# Substitutions in a nanobody against a bacterial mRNA interferase

The nanobody covers a largely hydrophobic strand surface on an mRNA interferase from the Terrabacteria group, together with a short helix, the loop that follows it and the N-terminal tail. All structures and outcomes described here are computational predictions, and none is an experimental measurement.

Target: MSAARPLLRRGHIVLVDLDPTVGSEAAKTRPAIVVGNNTANAAASRSERGVITVVPLTSNTGRVHEFQVLVTARESGLPRDSKAQAEQVRTVAVSRVTSVVGWLGAEQMGAVDDALRLHLAL

Starting nanobody: QVQLQESGGGLVQPGGSLRLSCAASGFTFSNYNMSWVRQAPGEGREWVSYINADGDNTYYADSVKGRFTIARDNVKNTLYLLMDSLKSDDTAVYYCARVPYISSSGEYPNGKVVWGQGTQVTVSS

Co-folded model of the target and the binder:
């Protein structure tokens, strides 16, 4: 049971450690959306040293900038509304992923794609 | 102590149906989102379906949409997976999983999934 890593797909919302602890601080996990292509995601899930590409989520939804996407609790399966911060797109080691906790459908992933294109000038 | 116990697996022919059950104890079941996860031989764990705490929001992996139904009974503290039109590709160990709790501040103070023991489903002619 505990040996296998999750099969990760675009649109999964995963818990990852995005802010490594300093000193004796407790580890913190944050939700993030998997945005890499599924071929790469499958390869990463089979590797002990694989990486995936994610967009972090925050519950601070007071300002939603043009590079960001509001994601409602209903759309994500998360217990609270969140904001996808495409400007903070990053890679993480698959080993930092502890669970899949939600998902986005095609419409919301389209919005995330648009935010990424805008941020990255593509 | 938190426990999840799956049952209802078995051998079934292609096109058949099964109902999996997951009995939950040791926590307030109605406060947690729940999921079904499967692991086929030689594969990683695939998140198959999710259901929110109230039972009114569900998600299905594309591989099972239209064939599987997730449900919960918050009075009996039981999670279900109704599987129809089973295919050989559905052969796997199926696990009940408790989705980690998120705090009101948006943090996951316990970021670990709680797993059951699993129940084997084998689809074979």
């Amino acid at each position: 049971m505990s040996a296998a890593r999750p099969l990760l797909r675009r649109g999964h919302i995963v818990l990852v450690d995005l802010d490594p602890t300093v000193g004796s601080e407790a580890a913190k996990t944050r939700p993030a959306i998997v945005v890499g292509n599924n071929t790469a995601n499958a390869a990463a899930s089979r590797s002990e040293r694989g990486v995936i590409t994610v967009v972090p989520l925050t519950s601070n939804t007071g300002r939603v900038h043009e590079f960001q996407v509001l994601v409602t609790a209903r759309e994500s399966g998360l217990p609270r509304d969140s904001k996808a911060q495409a400007e903070q797109v990053r890679t993480v080691a698959v080993s930092r992923v502890t669970s899949v906790v939600g998902w986005l459908g095609a419409e919301q992933m389209g919005a995330v794609d648009d935010a990424l294109r805008l941020h990255l000038a593509l | 102590q938190v426990q999840l116990q799956e049952s209802g697996g078995g051998l079934v022919q292609p096109g058949g149906s099964l109902r999996l059950s997951c009995a939950a104890s040791g926590f307030t079941f109605s406060n947690y989102n729940m999921s079904w996860v499967r692991q086929a031989p030689g594969e990683g764990r695939e998140w198959v379906s999710y259901i929110n705490a109230d039972g009114d929001n569900t998600y299905y992996a594309d591989s099972v949409k239209g064939r599987f139904t997730i449900a919960r009974d918050n009075v009996k503290n039981t999670l279900y997976l109704l599987m129809d039109s089973l295919k050989s590709d559905d052969t796997a160990v199926y696990y009940c999983a408790r989705v980690p709790y998120i705090s009101s501040s948006g943090e996951y103070p316990n970021g670990k999934v709680v797993w059951g023991q699993g129940t084997q489903v084998t689809v074979s002619s």

Numbering runs sequentially along each chain and follows no antibody scheme. At the start, the binder's CDR3 lies across target Leu15, Pro31, Pro79 and Val101, CDR2 meets target Arg74 and Trp103, and framework Arg45 forms backbone hydrogen bonds with the tail. Each variant is built on and compared with the template, the best design so far.

## S103F

Binder Ser103, in CDR3, only grazes target Arg80. Replacing it with phenylalanine is expected to enhance affinity, and the variant becomes the template.

The new ring makes only marginal contact with target Pro79, and binder Ser104 loses a backbone hydrogen bond to target Arg80. These contacts do not explain the gain.

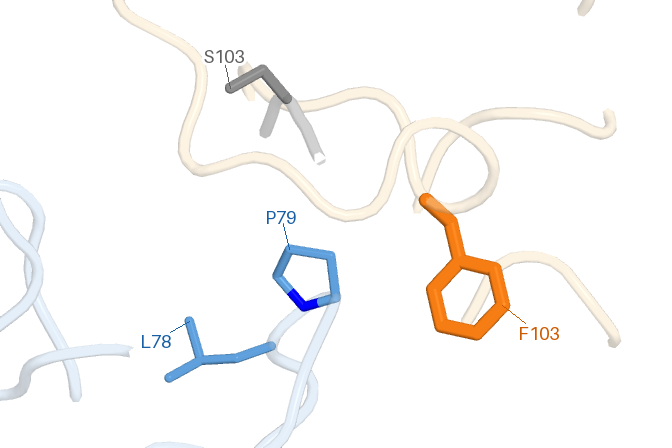
S103F near target Leu78 and Pro79, with the old binder overlaid on the new pose, the old side chain gray, the new one orange and target residues blue. The close-ups each come from a single predicted structure, whose polar contacts are dashed; only those that persist from model to model count as bonds in the text.

## A53P/G106D/P109L

Binder Ala53, in CDR2, has no stable target contact. In CDR3, Gly106 forms a backbone hydrogen bond to target Arg80, and Pro109 brushes target Leu15. The triple variant is predicted to bind worse and is set aside.

The pose shifts, none of the new residues engages the target, and binder Tyr50 loses its hydrogen bond to the backbone of target Val101. Exchanging glycine and prolines may alter the loops' preferred shapes, although no single substitution can be blamed.

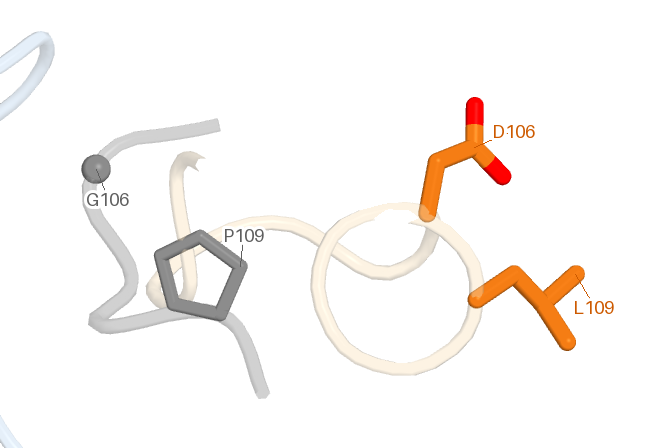
P109L and G106D, with the old binder overlaid on the new pose and no target residue near enough to draw.

## N57S

Binder Asn57, in CDR2, hydrogen-bonds to the backbone of target Arg74 in the helix. With serine here, computed binding goes down, so the template keeps asparagine.

Ser57 only skims target Trp103. It is probably too short to reach the helix and offers nothing in place of the lost contact.

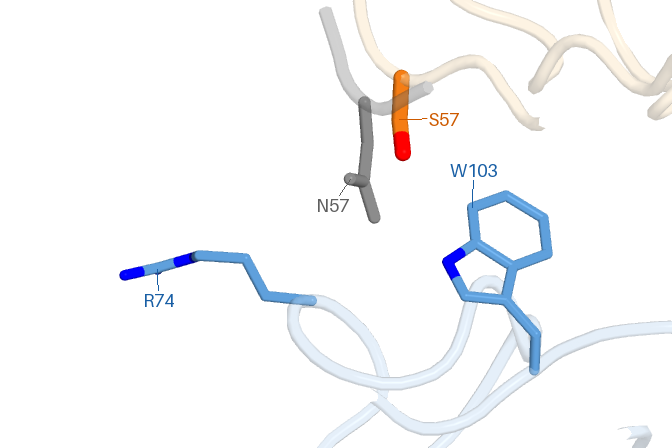
N57S with target Arg74 and Trp103.

## Y101R

Binder Tyr101, in CDR3, rests against target Pro79. The arginine variant is a better predicted binder and becomes the template.

Arg101 itself has little contact with that proline, but its neighbors gain: binder Ile102 now packs against target Pro31 and Leu78, and binder Phe103 also reaches Pro31. The benefit may be indirect, with a flexible, polar side chain letting the adjacent hydrophobic residues settle onto the target.

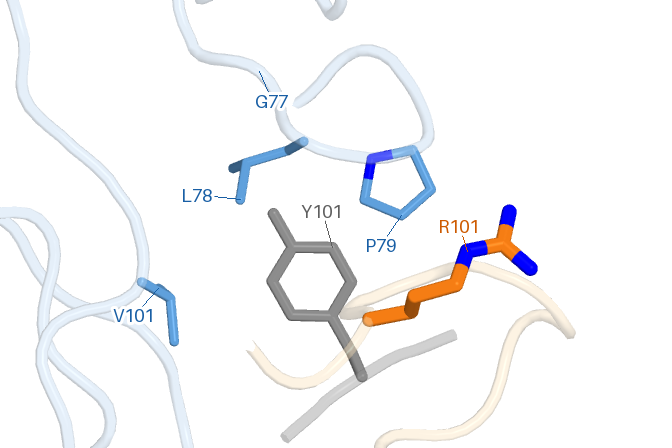
Y101R with target Gly77, Leu78, Pro79 and Val101.

## P100A

In the template, Pro100 of CDR3 sits against target Val101. Alanine is expected to reduce affinity sharply and is not kept.

Ala100 makes only glancing contact with target Ser99, Val100 and Val101, and the pose moves. Some contacts appear, including a salt bridge from binder Asp56 to target Arg74, but binder Tyr50 leaves target Val101 and binder Glu46 leaves target Leu7. Proline likely supplies both a nonpolar surface and a backbone constraint that positions CDR3.

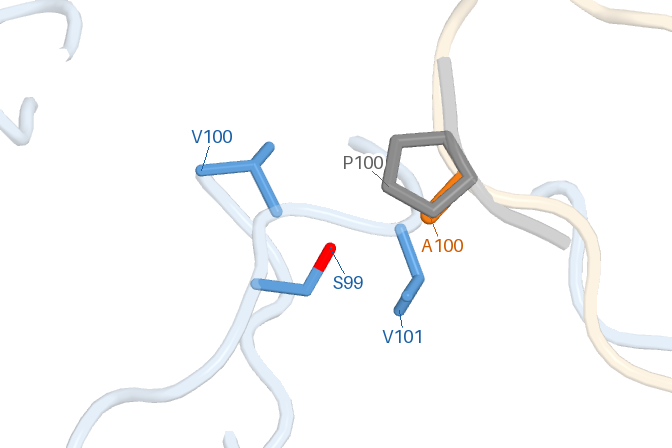
P100A with target Ser99, Val100 and Val101, the old binder overlaid on the new pose.

## D56F/Y59R

Both positions lie in CDR2, where Asp56 has no lasting target contact and Tyr59 leans on target Trp103. Computed binding goes up, and both substitutions are carried forward.

Phe56 packs against target Arg74. Arg59 lies along target Trp103 and Leu104 and hydrogen-bonds to the Trp103 backbone. At target Val101, binder Ile102 gains contact as binder Tyr50 loses it. An aromatic ring suits the long side chain of an arginine, and Arg59 can both pack and donate a hydrogen bond, so either substitution could account for the gain.

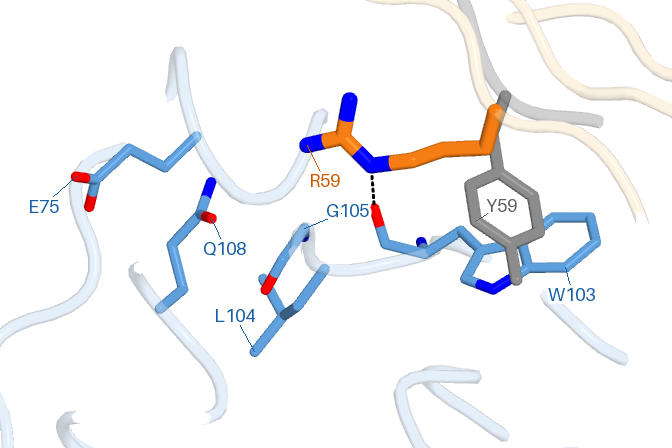
Y59R with target Glu75, Trp103, Leu104, Gly105 and Gln108.

## N57H/E107S/V113F

Binder Asn57 bonds to the backbone of target Arg74. In CDR3, Glu107 forms a salt bridge with target Arg30 and hydrogen bonds with target Thr58 and Ser59, while Val113 grazes target Ser99 and Val100. The variant is predicted to bind far worse, and the template stands.

His57 packs against target Arg74 and Phe113 against target Ser99 and Val100, but Ser107 has no steady partner. Binder Arg45, Asp62 and Pro100 also lose contacts. Removal of the glutamate's polar network is a plausible cause, though its effect cannot be separated from the added bulk at the other two positions.

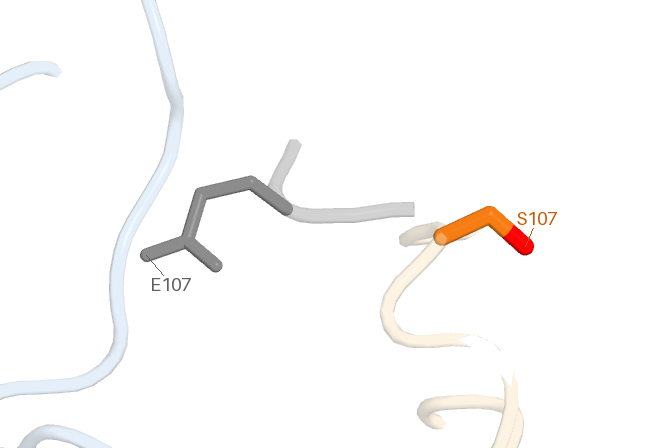
E107S, with the old binder overlaid on the new pose and no target residue within drawing range.

## R101F

Binder Arg101 lightly touches target Pro79. Phenylalanine in its place is predicted to be harmful, so arginine stays.

Phe101 finds no stable contact. Binder Phe103 comes away from target Pro31, Leu57 and Thr58, although binder Tyr108 picks up Pro31. Together with the tyrosine result, this suggests that an aromatic ring at position 101 disturbs the seating of the residues that follow it.

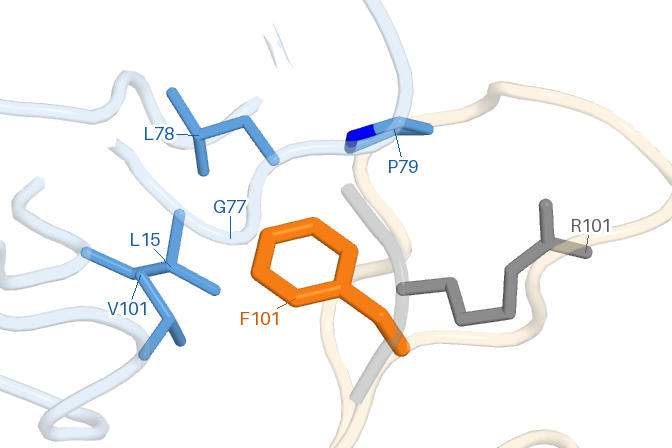
R101F with target Leu15, Gly77, Leu78, Pro79 and Val101.

## I102D

Binder Ile102 nestles among target Pro31, Leu78 and Val101. The aspartate variant is a much poorer predicted binder and is discarded.

Asp102 holds none of these contacts and the pose shifts, separating binder Trp47 from target Pro6, binder Asp62 from target Arg9 and binder Phe103 from target Leu57. This nonpolar patch probably cannot repay the cost of stripping water from a carboxylate.

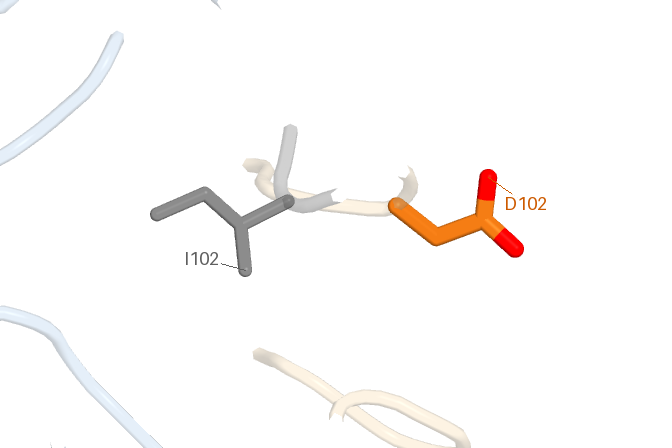
I102D, with the old binder overlaid on the new pose and no target residue close enough to show.

## N33T/N57S/R101I

Binder Asn33, in CDR1, and Asn57 hydrogen-bond to the target backbone at Gly77 and Arg74, respectively, while binder Arg101 brushes target Pro79. Computed binding goes down steeply, and none of the three substitutions is retained.

Thr33 and Ser57 keep only faint contact, without either hydrogen bond. Ile101 packs against target Pro79 and binder Tyr108 gains contacts, but binder Ile102 loses target Val101. N57S was unfavorable alone on an earlier template and likely contributes; the share of the other two is unresolved.

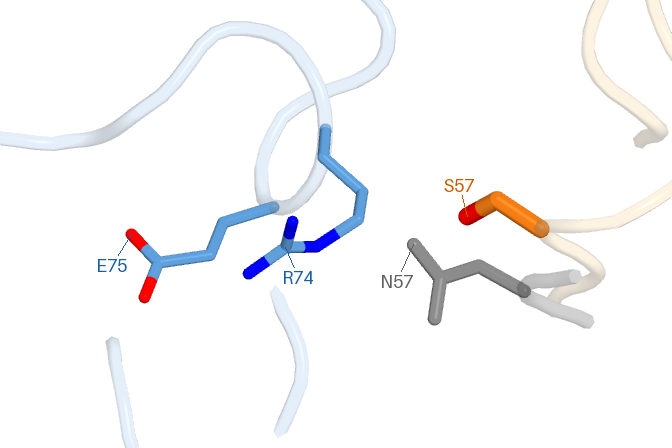
N57S with target Arg74 and Glu75.

## T28P

Binder Thr28, in CDR1, makes no consistent contact with the target. Proline is predicted to be harmless but brings no clear gain, so the template is unchanged.

Pro28 also stays off the target, which probably explains the tolerance. Elsewhere, binder Arg45 gains a hydrogen bond to the backbone of target Ala4, and binder Glu107 stops packing against target Thr58.

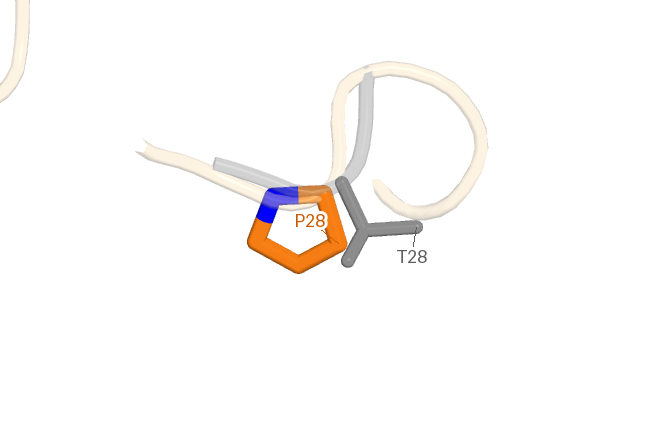
T28P, with no target residue near enough to draw.

## R59Y/F103S/V113L

Binder Arg59 engages target Trp103 and Leu104, and binder Val113 skims target Ser99 and Val100. Binder Phe103 by now spans target Pro31, Leu57, Thr58, Ser59, Arg80 and Ser82. The combination, which restores two starting residues, is expected to reduce affinity and is not adopted.

Tyr59 still packs well and bonds to the backbone of target Glu75, and Leu113 reaches target Pro6. Ser103, however, merely grazes target Pro79. Loss of the ring's broad contact is the likeliest cause, consistent with S103F alone, but this variant does not isolate it.

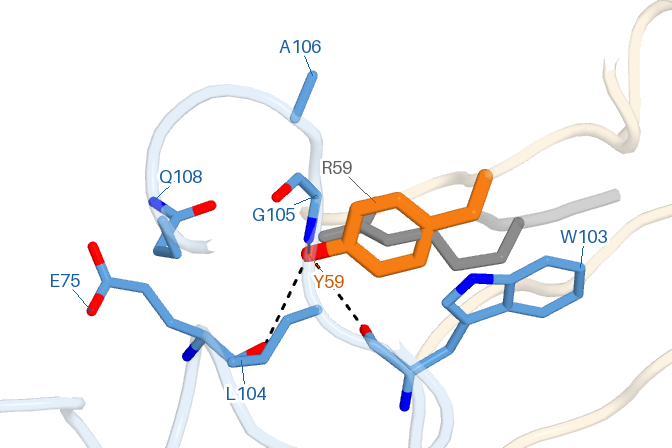
R59Y with target Glu75, Trp103, Leu104, Gly105, Ala106 and Gln108.

## N57K

Lysine replaces binder Asn57, the hydrogen-bond partner of the target Arg74 backbone. The variant is predicted to bind much worse and is dropped.

Lys57 lies against Arg74 without that bond. Despite a few gains elsewhere, binder Phe103 loses target Pro31, Leu57 and Thr58. A positive charge beside the target arginine may be repelled, with effects that spread to CDR3.

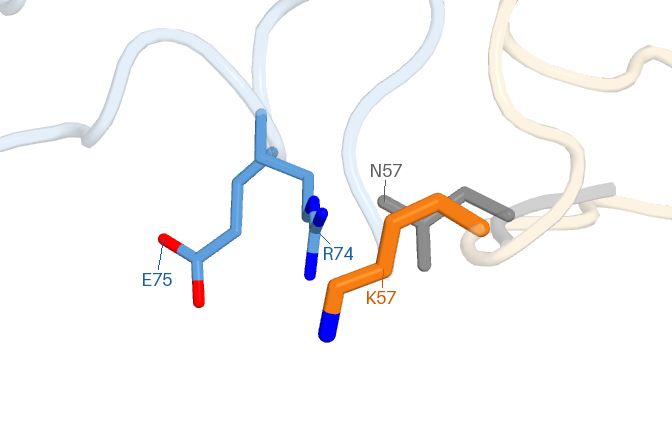
N57K with target Arg74 and Glu75.

## N57I/Y108N/V113T

Binder Asn57 bonds to the target Arg74 backbone. In CDR3, Tyr108 rests on target Lys28 and Arg30, and Val113 brushes target Ser99 and Val100. Together the substitutions are predicted to be helpful, and all three enter the template.

Ile57 packs against target Arg74 and Glu75, Asn108 has no steady contact, and Thr113 just reaches target Ser99. Binder Asp62 loses its salt bridge to target Arg9, and binder Glu107 loses its contacts with target Thr58. Uncharged packing against the helix may make up for the asparagine's hydrogen bond, but the gain can be assigned only to the set.

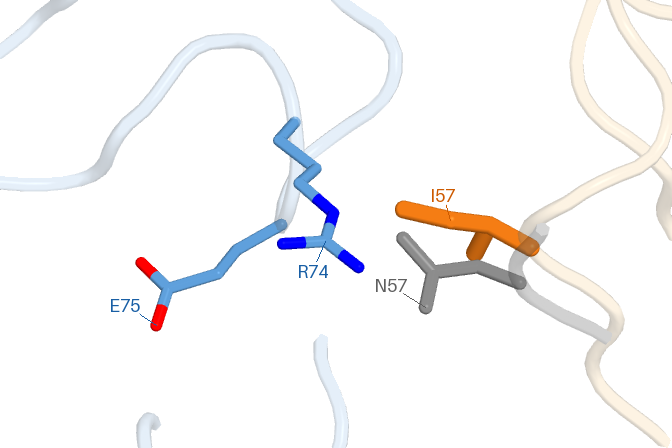
N57I with target Arg74 and Glu75.

## N110S

Binder Asn110, in CDR3, has no persistent target contact. Serine gives a poorer predicted binder, so asparagine remains.

Ser110 is likewise unengaged. Binder Asn52 gains contact with target Gly77, while binder Arg45 loses its backbone hydrogen bond with target Arg5. Nothing at the substituted position itself explains the decline.

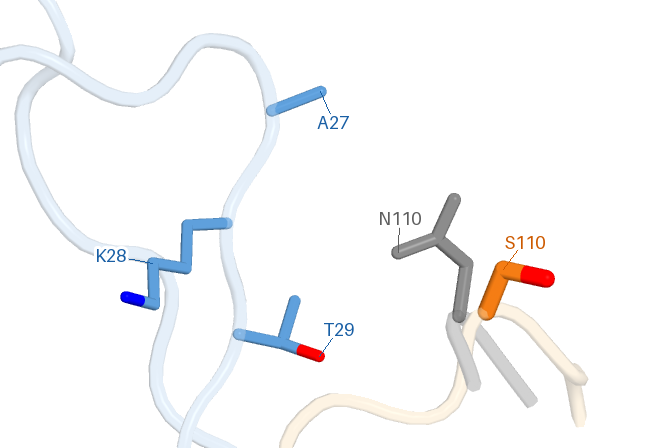
N110S with target Ala27, Lys28 and Thr29.

## D56F/N57I/Y59R/Y101R/S103F/Y108N/V113T

The best design carries these seven substitutions. It is predicted to bind far better than the starting nanobody, and its interface is modelled with confidence.

Final nanobody: QVQLQESGGGLVQPGGSLRLSCAASGFTFSNYNMSWVRQAPGEGREWVSYINADGFITRYADSVKGRFTIARDNVKNTLYLLMDSLKSDDTAVYYCARVPRIFSSGENPNGKTVWGQGTQVTVSS

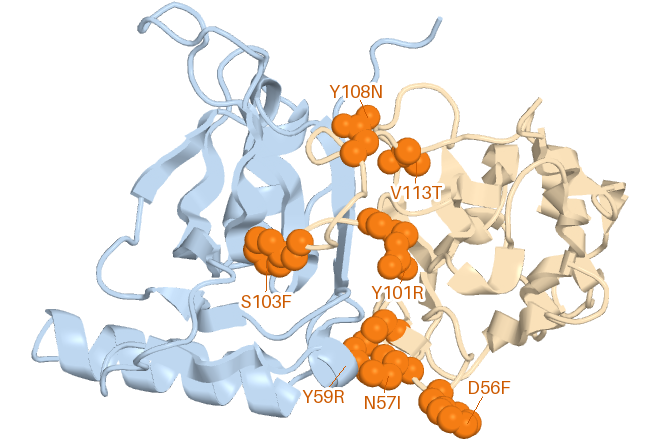
The final complex, with the target pale blue, the binder pale orange and the side chains that differ from the start shown as orange spheres.

## What the predictions favor

The predictions favor a hydrophobic CDR3 core: a rigid Pro100 on target Val101, an aliphatic Ile102 among target Leu15, Pro31, Leu78 and Val101, and an aromatic Phe103 reaching across target Pro31, Leu57 and Arg80. Within that stretch, binder position 101 does better with arginine than with tyrosine or phenylalanine.

In CDR2, the favored design pairs Phe56 with Arg59, which follows target Trp103 to Gly105. Binder position 57 appears to suit an uncharged side chain that reaches the helix, either asparagine or, alongside Y108N/V113T, isoleucine. Binder Asn33, Arg45 and Tyr50 add hydrogen bonds to the target backbone, and framework Trp47 covers target Pro6, Val100 and Trp103.

On the binder, the predictions argue against aspartate at 102, alanine at 100, serine or lysine at 57 and serine at 110. Replacing Asn33, Gly106, Glu107 or Pro109 is also suspect, though only on evidence from combined substitutions. Several poorer predicted binders gain peripheral contacts while loosening residues 100 to 103, so keeping that segment seated appears to matter more than adding contacts around it.